A single cysteine, set on a helix among small alanines, is the most distinctive feature of the surface studied here. It belongs to a cupin fold metalloprotein of the WbuC family from Atopomonas hussainii, and the binder is a nanobody, a single antibody domain that meets its target mainly through three loops, CDR1 to CDR3. Structures and outcomes alike are computed: the binding labels come from scoring predicted structures, not from measurement, so whether any of these designs really binds is unknown.

Target sequence: MPVQLLEPALLAELQAQAASNPRGRQHHNLHAMDEPCHRLLVVLTSDTYIAPHAHFSASKAETLLALRGRVGLTLWSADGQVQQRVLLSPEGTLGVDVPPEQFHSLIALDAQCLIFECKAGPYVPLAEHEFAHWAPREGEAGVGEFLAAECAAFAEVLDA

Starting nanobody sequence: QVQLQESGGGLVQAGGSLRLSCAAAGRTFNITFMGWFRQAPGKEREFVGTMFFRQGKIYYADSVKGRFIISRDNAKNTVYLQMNSLKPEDTAVYYCAARVIDPESGRLSFYWGQGTQVTVSS

Folding the sequences together gives this model.
């Protein structure tokens, strides 16, 4: 298996792909989907919507590191109450280790955001109960409202 | 800094139409989205709709879907809200909101307008 270097050219390409991506983000997997250790890069843009979700399997904790830009992390209770809003950045709180059953969502707070994500494999699609029932799925009509509200909430956090 | 100015509000009879405008002025480089919220007397501010500029996606609250249309004039950094088939429950102060990329820092900043009154009489 070849060594994969995370060079500036790769990062620039991922940013360009995210900019043209209808989903407003770009994933880059460093793993096959059946590997026991998943490692990936995610580029976030101002348009990115990551639906609030949690992994319920005891083995499915995940670590997120902000490698570039500021990222707004919201931790939610299972019934949709905000538990905490956290600013992740390379210069501040670098990342988060999210345990199983912890609902969370992310938004970009800078135009160019890059996250490294590590989690257990193999890939298993989220079950219905792993998505927050009080929030829209990606592509649903409620996305614009949810994202706009989170942007407004983090504007207040940043002003504090 | 960015200033948002709403205009086009007023009094209209039920079933009528109004067109609101929101013009962004100041350091208006790279607006990422503009949208509308409204607040009726005694109620909390609620989402009306928003346009995400890069992908052109437009989202509406269920209560206005099919009746309100958001459109844009790129040359003027202006977003419009065409409100058709107006109902008394649409009576509210309508606020524009925008998210803007600061070209020097790359920050995403969020701005509110001062609001424009829409009154729908039965």
């Amino acid at each position: 298996m070849p060594v994969q270097l995370l060079e500036p050219a790769l990062l620039a390409e991922l940013q360009a792909q995210a900019a043209s991506n209808p989903r407003g983000r770009q994933h880059h997997n460093l793993h096959a989907m059946d590997e026991p250790c998943h490692r990936l890069l995610v580029v976030l843009t101002s348009d990115t919507y990551i639906a609030p979700h949690a992994h319920f399997s005891a083995s499915k904790a995940e670590t997120l590191l902000a490698l570039r830009g500021r990222v707004g992390l919201t931790l939610w209770s299972a019934d949709g109450q905000v538990q905490q809003r956290v600013l992740l950045s390379p210069e501040g709180t670098l990342g988060v280790d999210v345990p199983p059953e912890q609902f969370h969502s992310l938004i970009a707070l800078d135009a160019q955001c890059l996250i490294f994500e590590c989690k257990a494999g193999p890939y298993v699609p989220l079950a219905e109960h792993e998505f927050a029932h009080w929030a829209p799925r990606e592509g649903e009509a409620g996305v614009g409202e949810f994202l706009a509200a989170e942007c407004a909430a983090f504007a207040e956090v940043l002003d504090a | 800094q960015v200033q948002l100015q709403e205009s086009g509000g007023g009094l209209v009879q039920a079933g009528g139409s109004l067109r609101l405008s929101c013009a962004a002025a100041g350091r208006t480089f790279n607006i990422t989205f503009m949208g509308w919220f409204r607040q009726a007397p005694g109620k909390e501010r609620e989402f009306v709709g928003t346009m995400f500029f890069r992908q052109g996606k437009i989202y509406y609250a269920d209560s206005v879907k099919g009746r309100f249309i958001i459109s844009r004039d790129n040359a003027k950094n202006t977003v419009y809200l065409q409100m058709n088939s107006l109902k008394p429950e649409d009576t509210a102060v309508y606020y524009c909101a925008a998210r803007v990329i600061d070209p020097e820092s790359g920050r995403l900043s969020f701005y509110w307008g001062q609001g424009t009154q829409v009154t729908v009489s039965s």

Residues are numbered sequentially along each chain. The cysteine is the target's Cys151. Around it lie Ala148, Ala152 and Ala155, with Gly144 and Leu147 further along the helical surface. Beside this greasy patch runs a more polar edge of loops: Ser46, Asp47, Arg70, Leu109, Asp110 and Ala111. In the starting model, the binder's Phe33, Phe37, Phe52 and Phe110 cover the helical patch, while its CDR3 residues Arg107 and Leu108 lie along the polar edge. Each round below is judged against the reference, the best design so far.

The first round combined two mutations in the binder, Ile58→Thr in CDR2 and Arg99→Gly in CDR3. Predicted binding was far weaker, and the reference stayed as it was. Arg99 had rested against the target's Cys151, whereas Ile58 had no steady contact. The new model gave no trustworthy placement of either residue. Glycine has no side chain to cover the cysteine, which may have contributed, but the pair was not separated.

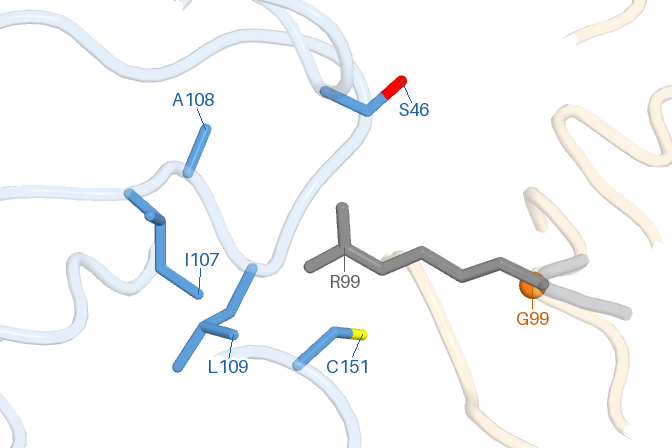
Close-up of Arg99→Gly, with the old side chain gray, the new one orange and the target's residues blue, among them Ser46, Ala108 and Cys151. Throughout, dashed lines are the polar contacts of just the one model drawn; the discussion ignores those that don't recur across predictions.

Next came Phe52→Lys in CDR2 plus Leu108→Asp in CDR3. The predicted effect was strongly negative, and neither mutation was kept. Phe52 had covered the target's Gly144 and Leu147; Leu108 had lain against Ser46, Leu109 and Asp110, with a backbone-to-backbone hydrogen bond to Leu109. No reliable interface remained to compare. Both changes put a charge where a greasy side chain had been, a plausible cause, though their shares are unknown.

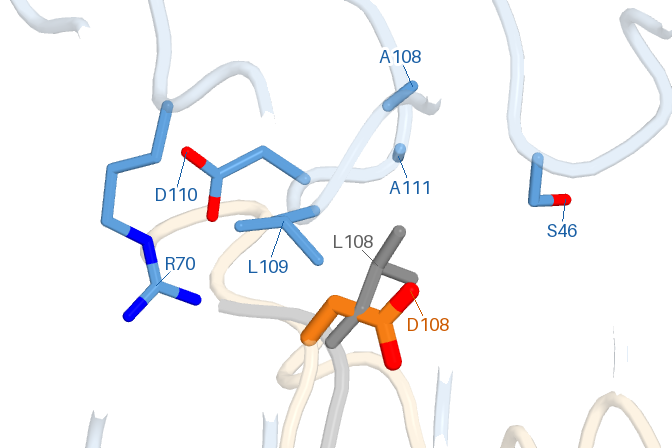
Close-up of Leu108→Asp, with the target's Ser46, Arg70, Leu109 and Asp110 among the residues drawn.

The following round paired Ile101→Thr with Leu108→Asn, both in CDR3. The pair was predicted to be beneficial and became the new reference. Thr101 made only slight contact with Ala111, which Ile101 had covered. Asn108 stayed against Leu109 and Asp110, gained a hydrogen bond to Ser46, and its backbone bonded to Arg70 and Asp110. Elsewhere, the binder's Arg99 left Cys151 and formed a salt bridge with Asp47. A polar, uncharged side chain probably suits this loop edge, although the gain belongs to the pair.

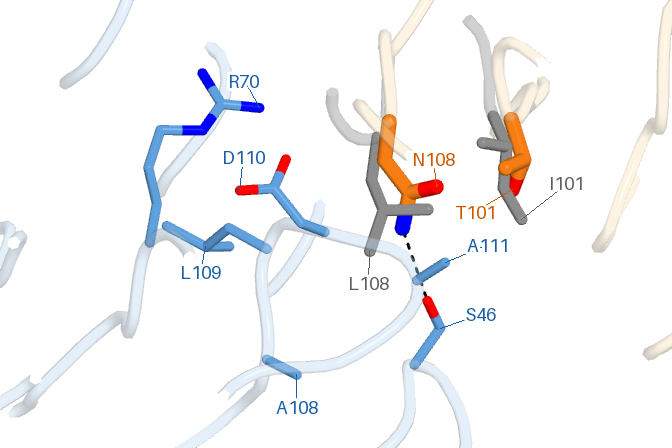
Close-up of Leu108→Asn and Ile101→Thr, with the target's Ser46, Arg70, Leu109, Asp110 and Ala111 among the residues drawn.

Lys57→Arg, in CDR2, was then tried alone. It was predicted to be neutral, and the reference did not change. Neither side chain had a steady contact with the target, and both carry a positive charge, so little difference would be expected.

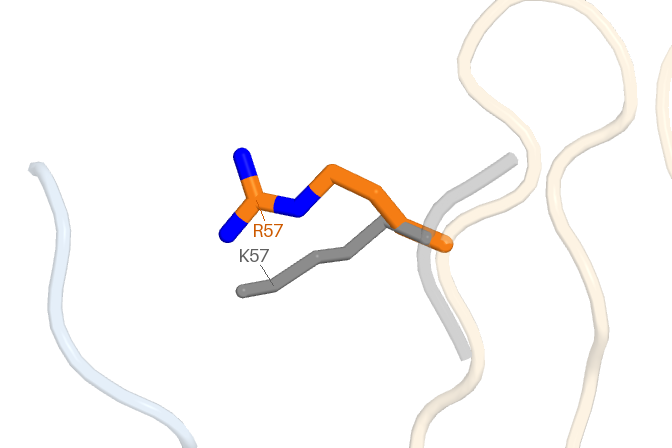
Close-up of Lys57→Arg, where no target residue is close enough to be drawn.

Phe33→Val in CDR1 and Phe110→Tyr in CDR3 were introduced together. A large predicted loss followed, and both were dropped. Phe33 had rested on Ala148 and Cys151, and Phe110 on Cys151, Ala152 and Ala155. The variant had no dependable pose. Valine is smaller than phenylalanine and tyrosine adds a polar group, so either could have weakened the greasy contact; the round cannot say which mattered.

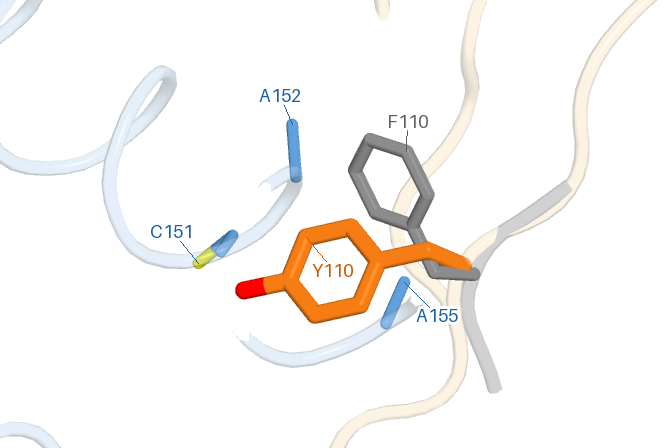
Close-up of Phe110→Tyr laid onto the earlier design's pose, with the target's Cys151, Ala152 and Ala155.

Phe52→Ile tested the CDR2 aromatic by itself. Predicted binding became far weaker, and Phe52 was retained. The phenylalanine had covered Gly144 and Leu147; isoleucine lost both and made only a marginal contact with Asp47. Phe33 also lost its hold on Cys151. Isoleucine is still greasy, so the loss suggests that the size or flatness of the aromatic ring matters here.

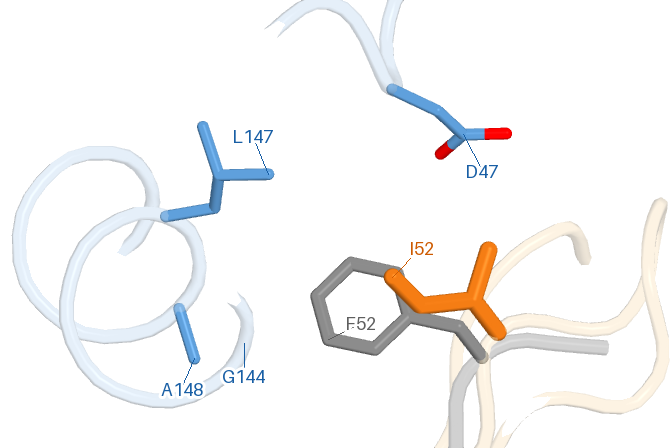
Close-up of Phe52→Ile, with the target's Asp47, Gly144, Leu147 and Ala148.

The next mutation, Asn108→Thr, returned to CDR3. It was predicted to be deleterious, though less severely than the isoleucine change, and Asn108 stayed. Thr108 still lay against Leu109 and Asp110 and kept its backbone bond to Arg70. Its side chain bonded to the backbone of Leu109, but the hydrogen bond to Ser46 and the backbone bond to Asp110 were gone. Threonine is polar but lacks asparagine's amide group, which may explain why it was a poorer substitute.

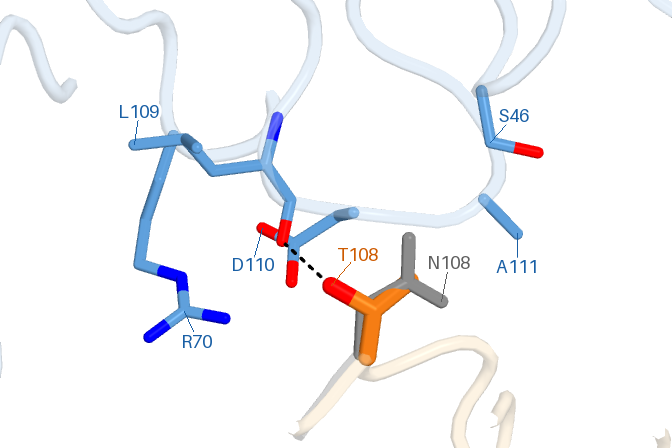
Close-up of Asn108→Thr, with the target's Ser46, Arg70, Leu109, Asp110 and Ala111.

Asn108→Asp was then combined with Phe110→Tyr. The predicted effect was strongly negative, leaving the reference unchanged. Asp108 kept its backbone bonds to Arg70 and Asp110 and gained a side-chain bond to the backbone of Ala111, but lost Ser46 and Leu109. Tyr110 still met Cys151 and Ala155, no longer Ala152. A negative charge near the target's Asp110 is a likely handicap, but the tyrosine may share the blame.

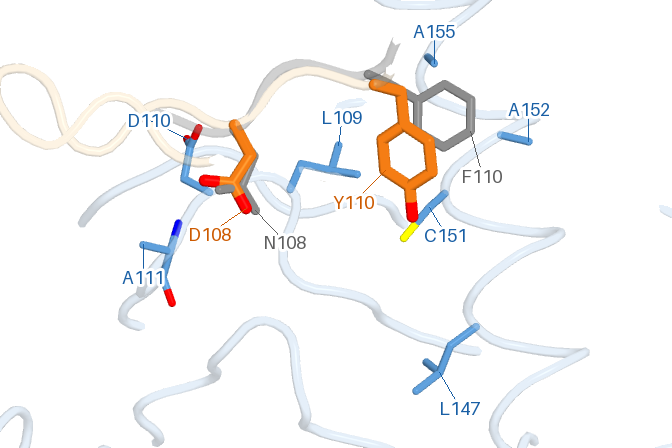
Close-up of Asn108→Asp and Phe110→Tyr, with the target's Leu109, Asp110, Ala111, Cys151 and Ala152 among the residues drawn.

Ile58→Thr appeared again, this time with Arg99→Tyr. Predicted binding was stronger, and both mutations entered the reference. Arg99 had bonded to the backbone of Ser46 and formed the salt bridge with Asp47. Tyr99 gave these up, settling against Cys151 while its side chain bonded to the backbone of Ala108. Thr58, like Ile58, had no steady contact. Tyrosine's combination of an aromatic ring and a polar hydroxyl may suit this spot, though the pair was scored together.

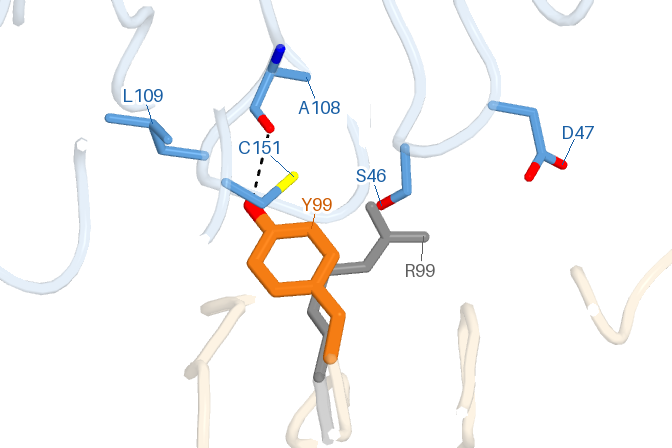
Close-up of Arg99→Tyr, with the target's Ser46, Asp47, Ala108, Leu109 and Cys151.

Tyr99→Gly removed that new side chain. A large predicted loss resulted, and Tyr99 was kept. The contact with Cys151 and the bond to Ala108's backbone both vanished, with nothing steady in their place. As the only mutation in the round, it supports a real role for the tyrosine side chain in the model.

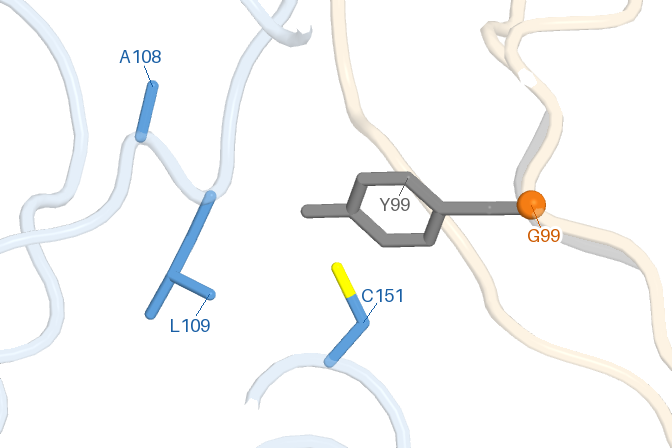
Close-up of Tyr99→Gly, with the target's Ala108, Leu109 and Cys151.

Thr101→Met put a longer, greasy side chain into CDR3. It was predicted to be highly deleterious and was not carried forward. Met101 actually covered Ala111 more firmly than Thr101 had. Meanwhile, Thr32 lost Ser46, Arg54 lost a bond to the backbone of Pro22, and Tyr99 switched its bond from Ala108 to Leu109. The bulkier side chain may have disturbed its neighbors, so more local contact did not mean a better interface.

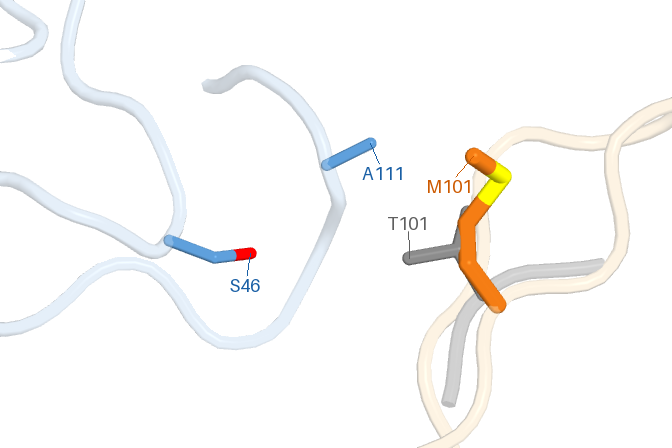
Close-up of Thr101→Met, with the target's Ser46 and Ala111.

Phe52→Ser brought another test of the CDR2 aromatic. Predicted binding fell sharply, and the phenylalanine remained. Ser52 reached nothing steadily, so Gly144 and Leu147 were uncovered, and nearby Thr50 and Arg54 lost contacts too. A small polar side chain cannot replace the broad greasy surface of phenylalanine.

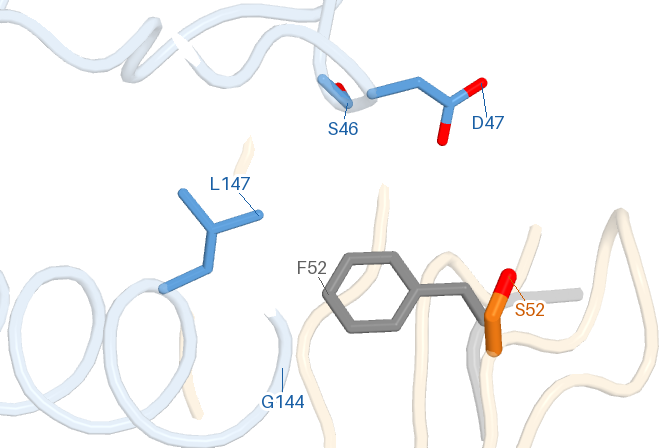
Close-up of Phe52→Ser, with the target's Ser46, Asp47, Gly144 and Leu147.

Gly106→Pro altered the CDR3 backbone. The predicted effect was strongly negative, and Gly106 stayed. Its backbone-to-backbone hydrogen bond with Ala111 survived, but Asn108 lost its backbone bond to Arg70. Proline is far more rigid than glycine, which may have strained the loop.

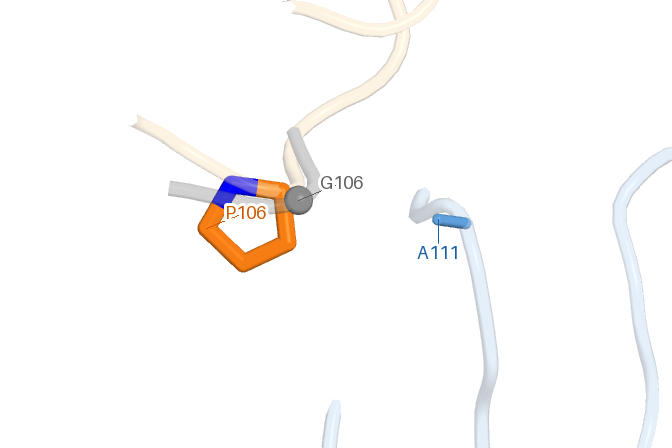
Close-up of Gly106→Pro, with the target's Ala111.

Gly106→Thr was joined with Asn108→Asp. Another large predicted loss left the reference in place. Most contacts persisted: Thr106 kept the backbone bond with Ala111, and Asp108 still bonded to Ser46, though its side chain no longer bonded to the backbone of Asp110. Arg107 even gained a salt bridge with Asp110. The contacts do not account for so large a drop, and the two mutations cannot be separated.

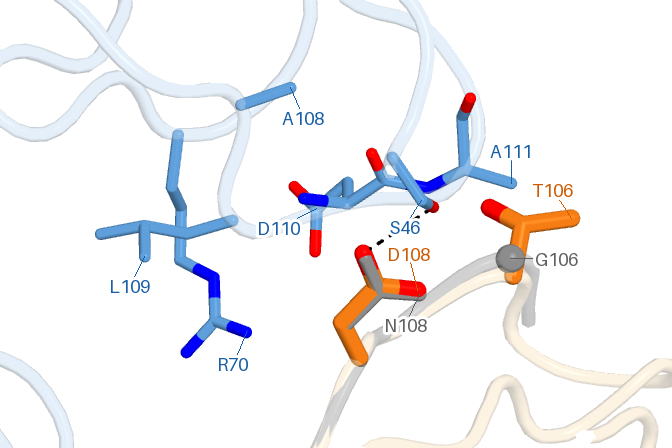
Close-up of Asn108→Asp and Gly106→Thr, with the target's Ser46, Arg70, Leu109, Asp110 and Ala111 among the residues drawn.

Thr32→Val changed a single CDR1 residue. It was predicted to be beneficial and became the reference. Both side chains rested against Ser46, and no other contact changed, so the contacts do not explain the gain.

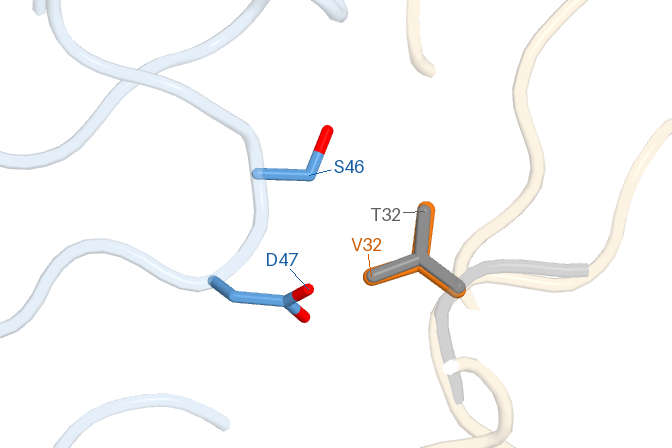
Close-up of Thr32→Val, with the target's Ser46 and Asp47.

Tyr99→Gly was tried once more, now with Pro103→Glu in CDR3. Predicted binding was weaker, and neither mutation was adopted. Gly99 again lost Cys151 and the backbone of Ala108, while residue 103 had no steady contact before or after. The missing tyrosine is the likelier cause, but the glutamate's effect was not isolated.

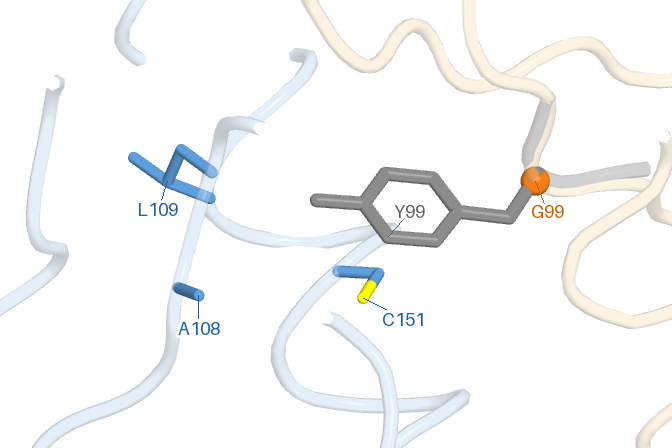
Close-up of Tyr99→Gly, with the target's Ala108, Leu109 and Cys151.

The best design overall was therefore the reference carrying Thr32→Val, Ile58→Thr, Arg99→Tyr, Ile101→Thr and Leu108→Asn. Its predicted binding is far stronger than that of the starting nanobody.

Final nanobody sequence: QVQLQESGGGLVQAGGSLRLSCAAAGRTFNIVFMGWFRQAPGKEREFVGTMFFRQGKTYYADSVKGRFIISRDNAKNTVYLQMNSLKPEDTAVYYCAAYVTDPESGRNSFYWGQGTQVTVSS

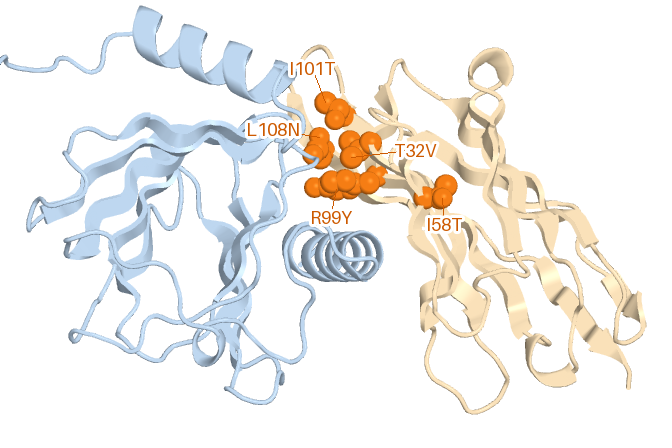
The whole final complex, with the target pale blue, the binder pale orange, and the side chains that differ from the start shown as orange spheres.

The predictions favor a binder that treats this target as two neighboring surfaces. The helical patch around Gly144, Leu147, Ala148 and Cys151 wants broad, greasy side chains. Phe52 is the clearest case, since isoleucine, serine and, in a pair, lysine all fared far worse. Phe33 and Phe110 cover the same patch and look worth keeping, but their replacements were tested only in combination. At position 99, tyrosine is favored for meeting both Cys151 and the backbone of Ala108; glycine lost both contacts.

The loop edge from Ser46 to Ala111 calls for finer polar matching. Asn108 is the favored choice there: threonine was worse, and aspartate did badly in every pairing, so an acid near Asp110 is best avoided, with some doubt about its separate effect. Position 101 seems to prefer modest threonine to longer methionine, and position 106 is best left as glycine, particularly rather than proline. Valine at position 32 is favored for reasons the contacts do not reveal. Positions 57 and 58 have no steady contact and seem to offer little direct leverage. Above all, a new contact is not automatically an improvement: it must leave the surrounding interface intact.